Nanobody mutations against a HicB-like antitoxin

The target was the HicB-like antitoxin of toxin-antitoxin system domain-containing protein from Alphaproteobacteria.

Target sequence: METSMATAYYPAIIERGNDGFGVTFPDLPGCTSFGTSLQDAARNAEEALDGHLNVAAEYGDSIPEPSNLDEIGHHPDVDEVARLLVRVERPGRAVRLNITLDEGLLARIDRVAKNRSGFLAEAARRALQSAGA

Starting nanobody binder, numbered sequentially along the chain: QVQLQESGGGLVQAGGSLRLSCAASGSTFSINAMGWYRQAPGKEREFVAGIFRSGFATYADSVKGRFTISRDNDTVYLQMNSLKPEDTAVYYCAADLGGPVARFPYMKYWGQGTQVTVSS

Computed backbone of the complex, before any changes:
């Protein structure tokens, strides 16, 4: 089973609100943003989507695949003003693995880190950045 | 920091109505997003409804048309109509101070919860 770390596009619905525009994601209940202009609403939707997926991954929640925008229905009672596809870099799923580390090294990690997995993940990210990957 | 106090829960017959309220206190900044969540025994907590300071509201599909979220400053309300036994849960209020985005399932501040029981 392959974990995807890929660009994805989630459909978003922009609705007119009292003092601006709200954006919701049909695939991601509760992922929401608001803006006083359409451009602000769209920009805030990018931040909302990115943050939502990253927090979902941190909690180990499943991340739905994006729906096709043209398959999402229109609700006549909603003051929908626009639809868009919002680009995001999907985080990979957390995968449980068993590893072996030197006992002394692990003790040093435990003295400075509250969470072993978080420490190791950050270390790996830094190493990959240095290697140009 | 931010303290949330829910009220309005109780026992109600199917088809009935309840109104929940939640007051937030202790924040030096305006609360941007507030929401309602519920957790039935043995199930995960689920998003019910959320509302921005602007008044923009969003709902879970399971409650659309039956529940209405509303807000007066840092007090949020949930009007629950046409209640079903499946709505039985502990209802939690939550809040976040952030800017123009909300991740309603992942809010920062949480209340203690109020029980809603819907009998057949």

All structures and changes in binding were computational predictions, and none was checked by experiment.

Round 1 paired Phe52Gln with Ser54Arg in CDR2, and predicted binding was severely compromised relative to the starting design. Binder Phe52 had rested on the target strand formed by Thr32, Ser33 and Phe34, with binder Ser54 also against Phe34. The variant had no reliable pose. Long polar side chains may have suited this aromatic patch poorly.

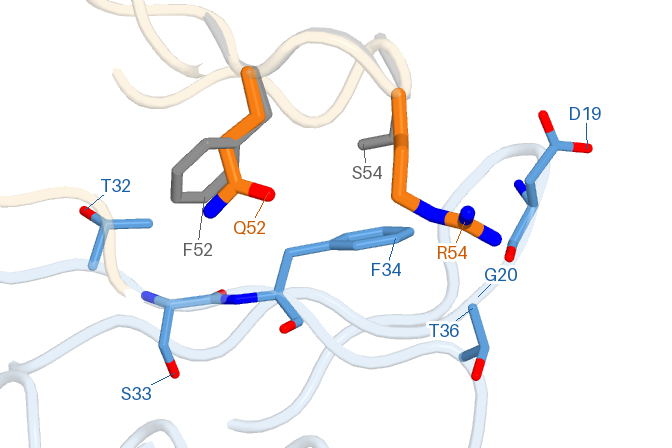
Ser54Arg and Phe52Gln laid onto the earlier pose near target Thr32, Ser33 and Phe34, with old side chains gray, new ones orange and target residues blue. Only one of the repeated predictions is pictured each time, with dashes for its possible hydrogen bonds; some don't hold up in repeat predictions, and the text doesn't count them.

Round 2 made Ala102Val, Arg103Phe, Phe104Tyr and Lys108Asp in CDR3. Predicted binding strength seemed higher, and this became the running best. Val102 kept the backbone hydrogen bond to target Thr32. Position 103 left target Gly51 and His52 to graze Gly30, while position 104 moved from target Gly30 and Thr32 to His52. Asp108 had no lasting contact. The loop had rearranged, and no single mutation could be credited.

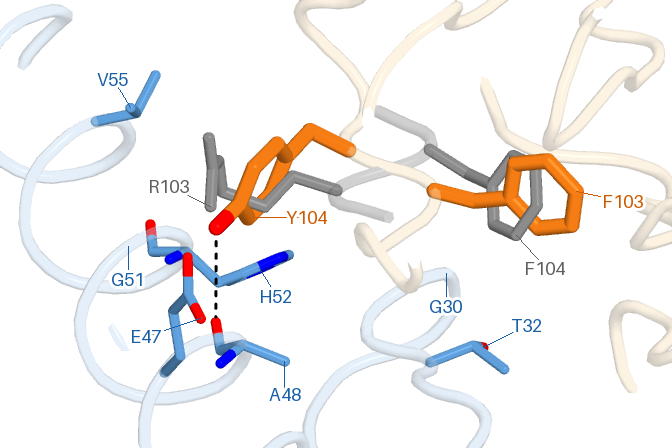
Arg103Phe and Phe104Tyr with target Gly30, Thr32, Gly51 and His52.

After Ser54Arg and Gly55Lys in round 3, the model showed a large loss in affinity and no dependable pose. Binder Ser54 had touched target Phe34, while Gly55 had made no steady contact. Arg54 had now appeared in both heavy losses, suggesting a poor fit beside that ring, though replacing a flexible glycine could also have strained CDR2.

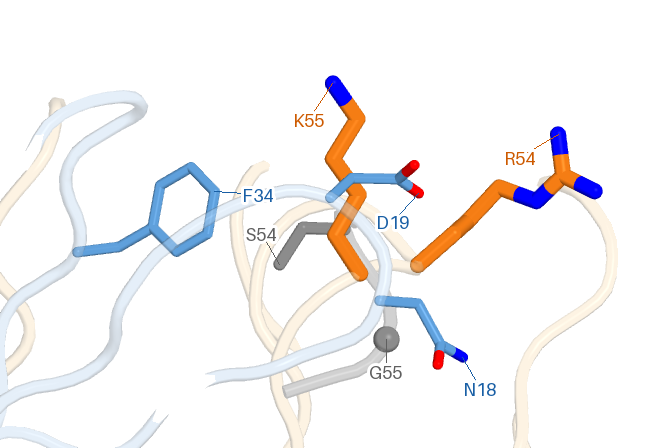
Gly55Lys and Ser54Arg with target Asn18, Asp19 and Phe34.

With Phe56Arg and Tyr104Lys in round 4, the target was expected to be held far more weakly. Binder Phe56 had covered target Glu15, Gly22, Thr24 and Phe34, and Tyr104 had leaned on target His52. With both rings replaced, no credible pose emerged. The nearby negative charge of Glu15 was apparently not enough to make up for the lost packing.

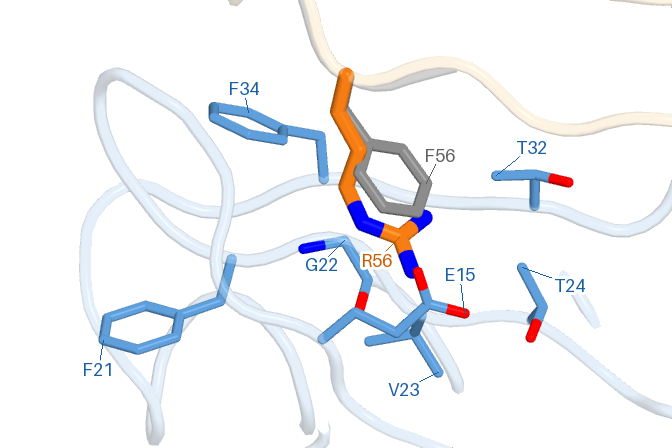
Phe56Arg laid onto the earlier pose, with target Glu15, Gly22, Thr24 and Phe34.

In round 5, the Ser54Pro and Phe103Val variant's predicted affinity sank below the running best. Val103 formed a backbone hydrogen bond with target Thr32, where Phe103 had only brushed Gly30, but Pro54 nearly lost touch with target Phe34. Proline restricts the backbone and may have bent CDR2 unfavorably.

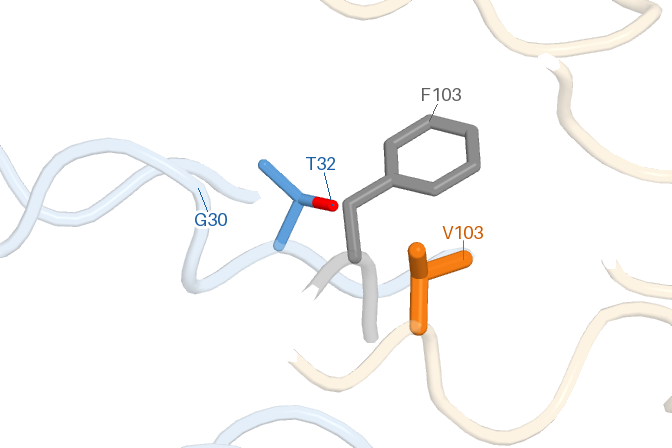
Phe103Val with target Gly30 and Thr32.

Round 6 combined Ala33Val in CDR1 with Pro105Phe in CDR3. Predicted binding improved, and both were carried forward. Binder position 33 had no steady contact before or after. Position 105 traded packing on target His52 for a backbone hydrogen bond with Gly30. Binder Val101 gained a backbone bond to target Phe34, while Val102 lost its bond to Thr32 and Pro100 left Asn44. Binder Phe56 and Lys64 also reached target Gly17 and Val78, respectively. Removing proline may have let CDR3 realign along the target strand.

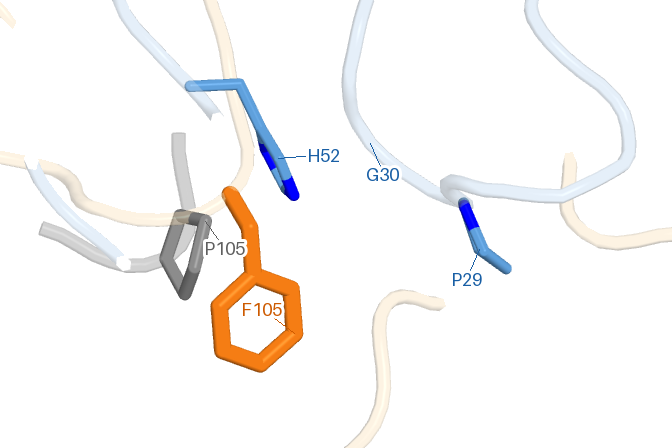
Pro105Phe with target Pro29, Gly30 and His52.

Computed binding strength for round 7's Arg53Lys and Phe105Gly variant was higher again, making it the running best. Position 53 in CDR2 still made no lasting contact. Gly105 gave up the bond to target Gly30 and only skimmed Gly30, Cys31 and His52. However, binder Tyr104 gained packing on target Ala48 and swapped packing on His52 for a hydrogen bond involving the backbone, while Tyr106 settled against His52. Glycine plausibly gave its neighbors room to fit the target helix.

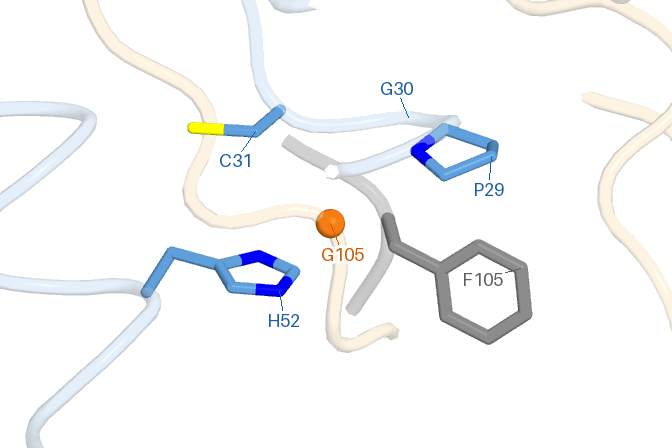
Phe105Gly with target Pro29, Gly30, Cys31 and His52.

After Ser54Gly and Tyr104Leu in round 8, predicted affinity fell steeply and the pose shifted. Gly54 left target Phe34 and merely grazed Asp19. Binder Tyr104 had lain along target Ala48, Gly51 and Val55 and bonded to His52, but Leu104 sat on Gly30 and Thr32, with a backbone bond to Gly30. Binder Val101 lost its bond to target Phe34 as Pro100 took it over, suggesting that the loop had slipped out of register.

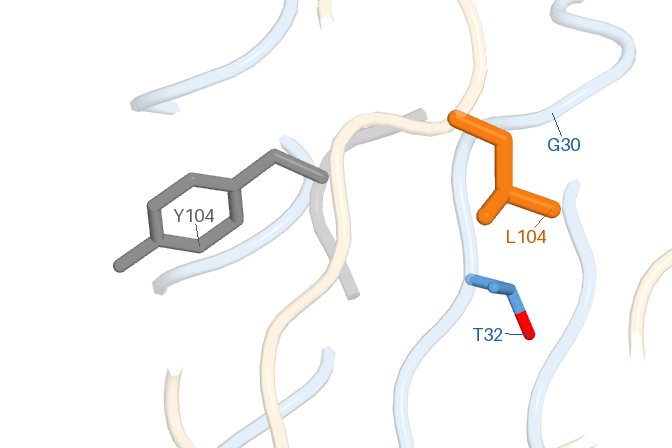
Tyr104Leu with target Gly30 and Thr32, the old binder laid onto the new pose.

With Phe103Tyr and Tyr104Arg in round 9, the modelled hold on the target was weaker. Tyr103 kept Phe103's packing on target Gly30 and backbone bond to Thr32. Arg104 retained target Gly51 and the bond to His52 but lost Ala48 and Val55. A long, charged side chain may have fitted this largely nonpolar stretch of helix less well.

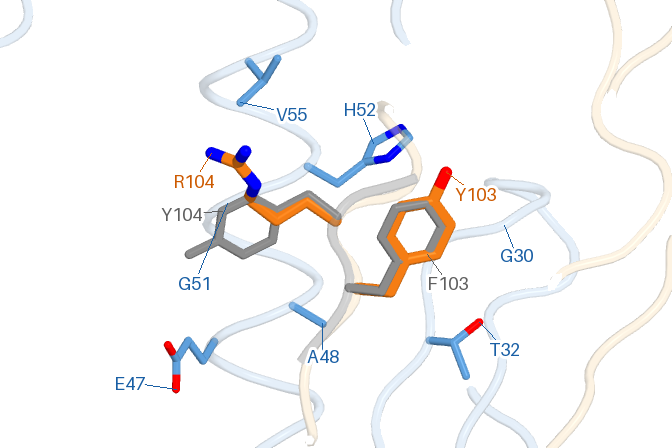
Tyr104Arg and Phe103Tyr with target Gly30, Thr32, Ala48, Gly51, His52 and Val55.

In round 10, the Val101Tyr and Tyr106Phe variant's expected affinity dropped far below the running best. The pose moved, and Tyr101 lost the backbone bond to target Phe34, instead meeting Ser33, Glu47 and Ala48 and hydrogen bonding to Gln129. Binder Tyr106 had packed against target His52, Val55, Ala56 and Tyr59 and bonded to Asp61, whereas Phe106 only brushed Glu122 and Arg126. Extra bulk at 101 or the missing hydroxyl at 106 could have dislodged the loop.

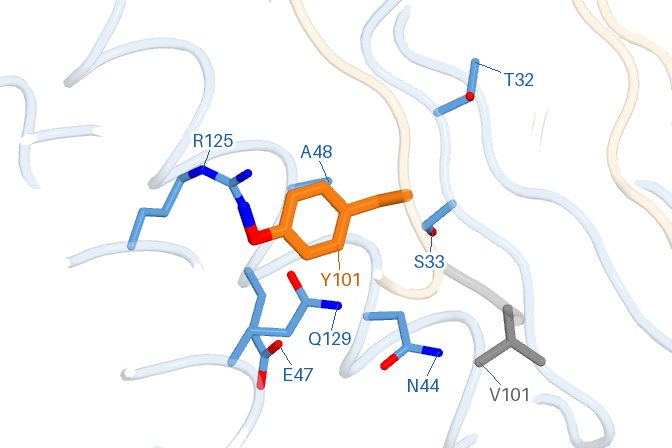
Val101Tyr with target Ser33, Glu47, Ala48 and Gln129, the old binder laid onto the new pose.

Round 11 introduced Phe103Tyr and Gly105Tyr, and predicted binding was badly compromised. Tyr103 left target Gly30 and the Thr32 bond for Ala48, Gly51 and His52. Tyr105 lay against target Asp61, away from the residues glycine had skimmed. Since Tyr103 had stayed in place in round 9, bulk at 105 was the likelier cause of the rearrangement.

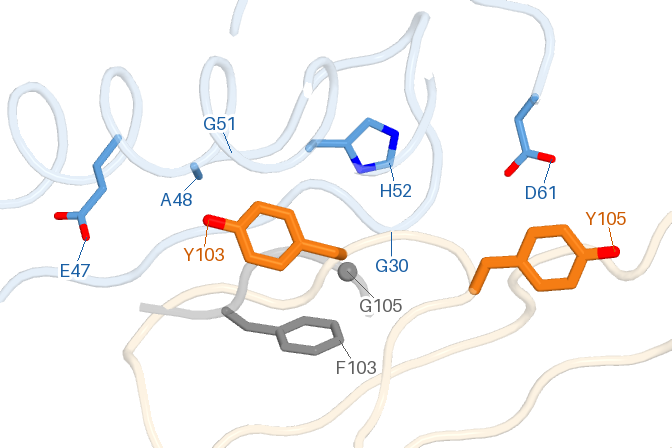
Phe103Tyr and Gly105Tyr with target Gly30, Ala48, Gly51, His52 and Asp61, the old binder laid onto the new pose.

Predicted binding strength for round 12's Phe56Asp, Val102Ile, Gly105Tyr and Tyr106Phe variant seemed much lower, and no trustworthy pose was found. Binder Phe56 had covered target Gly22 and Phe34, Val102 had fitted against target Asn44, Glu47 and Ala48, and Tyr106 had bonded to target Asp61. Aspartate near target Glu15 might have been repelled, but the mutations' effects could not be separated.

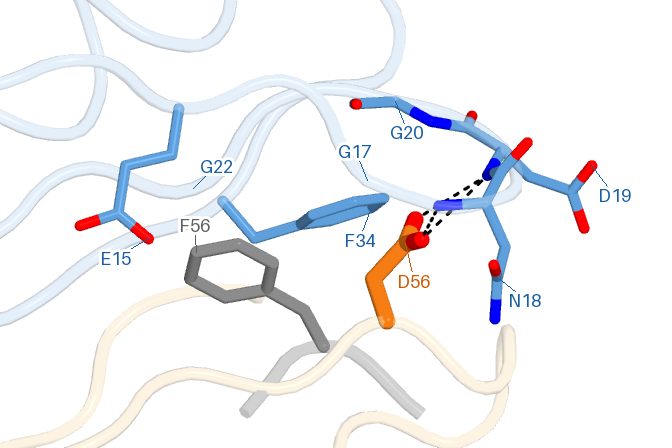
Phe56Asp with target Glu15, Gly22 and Phe34.

After Ser54Val and Tyr104Thr in round 13, the binder showed a predicted gain in affinity and became the running best. Val54 stayed on target Phe34, plausibly offering the ring a better nonpolar partner than serine. Thr104 gave up target Ala48 and Val55 but packed on Gly51 and His52 and kept the bond to His52, so a ring was not required there. Binder Val101 lost contact with target Asn44. The contacts alone did not explain the gain.

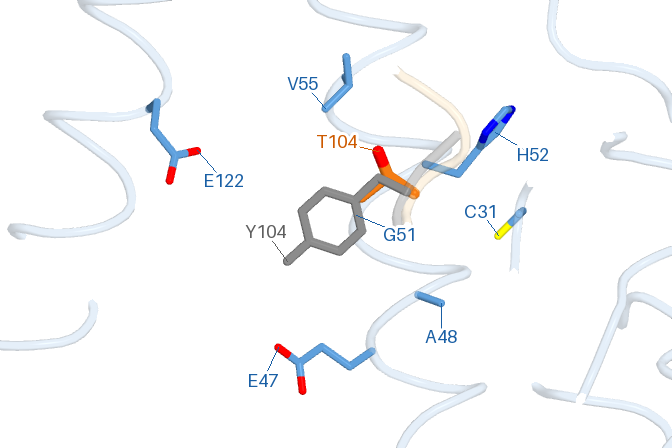
Tyr104Thr with target Ala48, Gly51, His52 and Val55.

With Phe56Thr and Val102Leu in round 14, the target was predicted to be held much more weakly, and the pose became uncertain. Binder Phe56 had spanned target Glu15, Gly17, Gly22, Thr32 and Phe34. Glycines leave a flat surface that a ring can cover and threonine probably could not. Leucine may also have crowded valine's place beside target Asn44, Glu47 and Ala48.

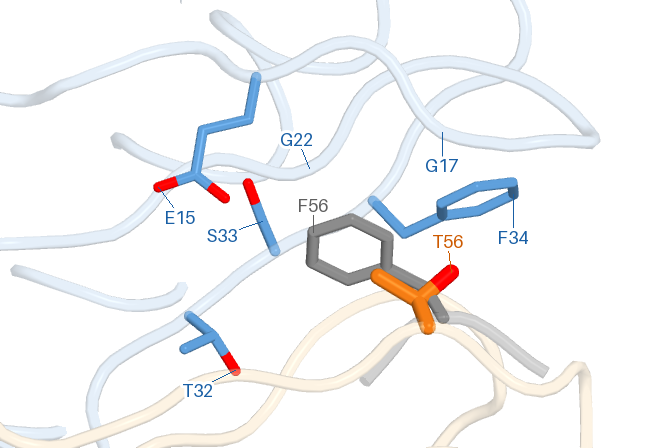
Phe56Thr with target Glu15, Gly17, Gly22, Thr32 and Phe34.

In round 15, the Phe103Ala and Tyr106Leu variant's computed affinity sank well below the running best. Ala103 exchanged target Gly30 and the Thr32 bond for His52. Leu106 touched only target Gly51 and Val55, with no bond to Asp61. The pose shifted, binder Val101 lost target Phe34, and binder Glu44 came near the like charge of target Asp61. The two rings had probably helped to hold CDR3 in place.

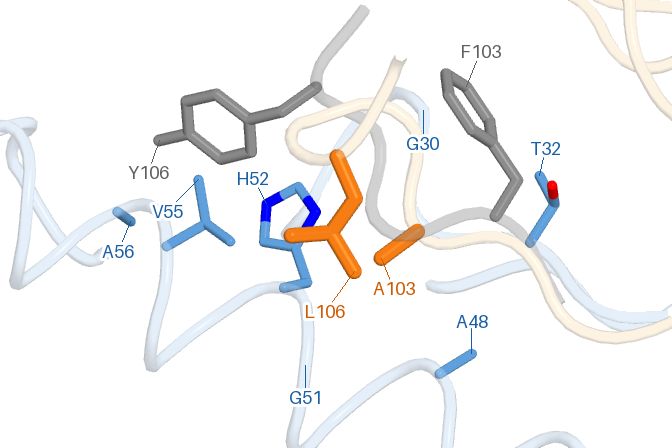
Tyr106Leu and Phe103Ala with target Gly30, Thr32, Gly51, His52 and Val55.

Round 16 made Thr104Asn and Tyr106Asn, and modelled binding was heavily compromised. In an altered pose, Asn104 lost the bond to target His52 and only grazed Pro29, His52 and Val55. Asn106 kept just target Val55, and binder Val101 lost its bond to target Phe34. Asparagine can form hydrogen bonds, but it probably lacked tyrosine's reach and nonpolar surface.

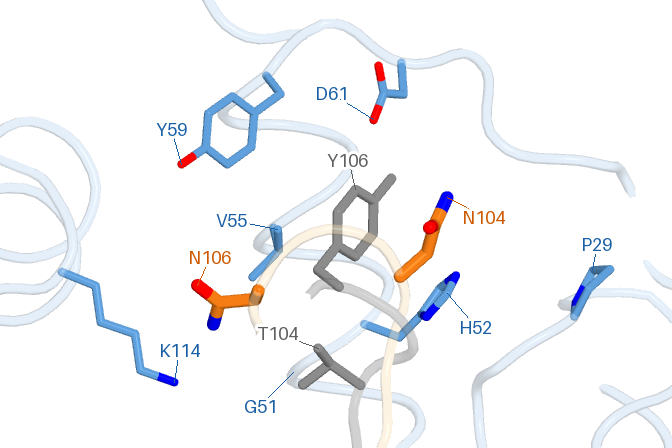
Tyr106Asn and Thr104Asn with target Pro29, His52, Val55, Tyr59 and Asp61.

Predicted binding strength for round 17's Val102Ala and Tyr106Val variant was far lower. Ala102 kept target Glu47 and Ala48 but lost Asn44, which binder Val101 picked up. Val106 retained only target Val55, and binder Phe56 lost target Thr32. Both smaller side chains seemed to leave the helical surface underfilled.

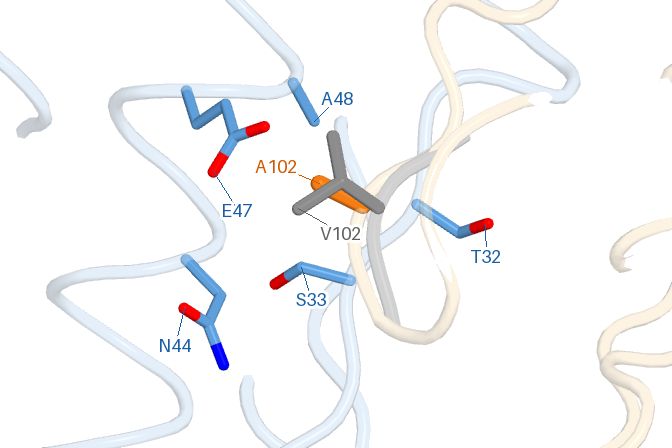
Val102Ala with target Asn44, Glu47 and Ala48.

The best design overall came from round 13, with a confidently modelled interface and far stronger predicted binding than the start. It carried Ala33Val, Arg53Lys, Ser54Val, Ala102Val, Arg103Phe, Phe104Thr, Pro105Gly and Lys108Asp.

Final sequence: QVQLQESGGGLVQAGGSLRLSCAASGSTFSINVMGWYRQAPGKEREFVAGIFKVGFATYADSVKGRFTISRDNDTVYLQMNSLKPEDTAVYYCAADLGGPVVFTGYMDYWGQGTQVTVSS

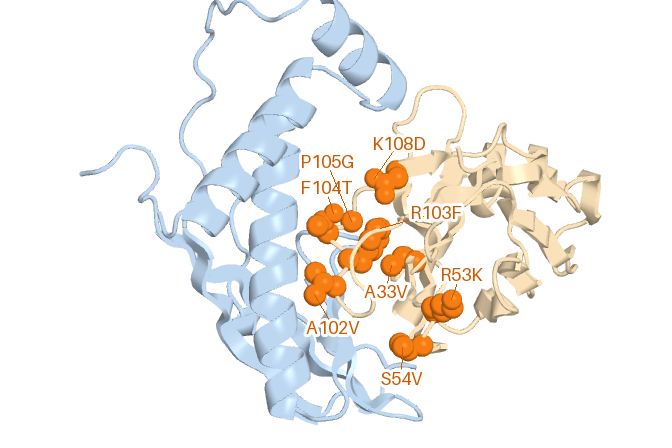
The whole final complex, with the target pale blue, the binder pale orange and side chains that differ from the start as orange spheres.

The predictions favored nonpolar CDR2 side chains around target Phe34: rings at binder positions 52 and 56, and a compact valine at 54. In CDR3, they favored Val101 and Phe103 forming backbone bonds to target Phe34 and Thr32, with Val102 against target Asn44, Glu47 and Ala48. Along the target helix, they favored threonine at 104 beside Gly51 and His52, flexible glycine at 105, and tyrosine at 106, whose ring covered His52, Val55, Ala56 and Tyr59 and whose hydroxyl could reach Asp61.

They disfavored arginine, proline or glycine at binder position 54, long basic side chains at 104, extra bulk at 101 or 102, tyrosine at 105, and every tested replacement of Phe56 or Tyr106. Because mutations always came in groups, these preferences remained inferences, best supported where different substitutions at one position pointed the same way.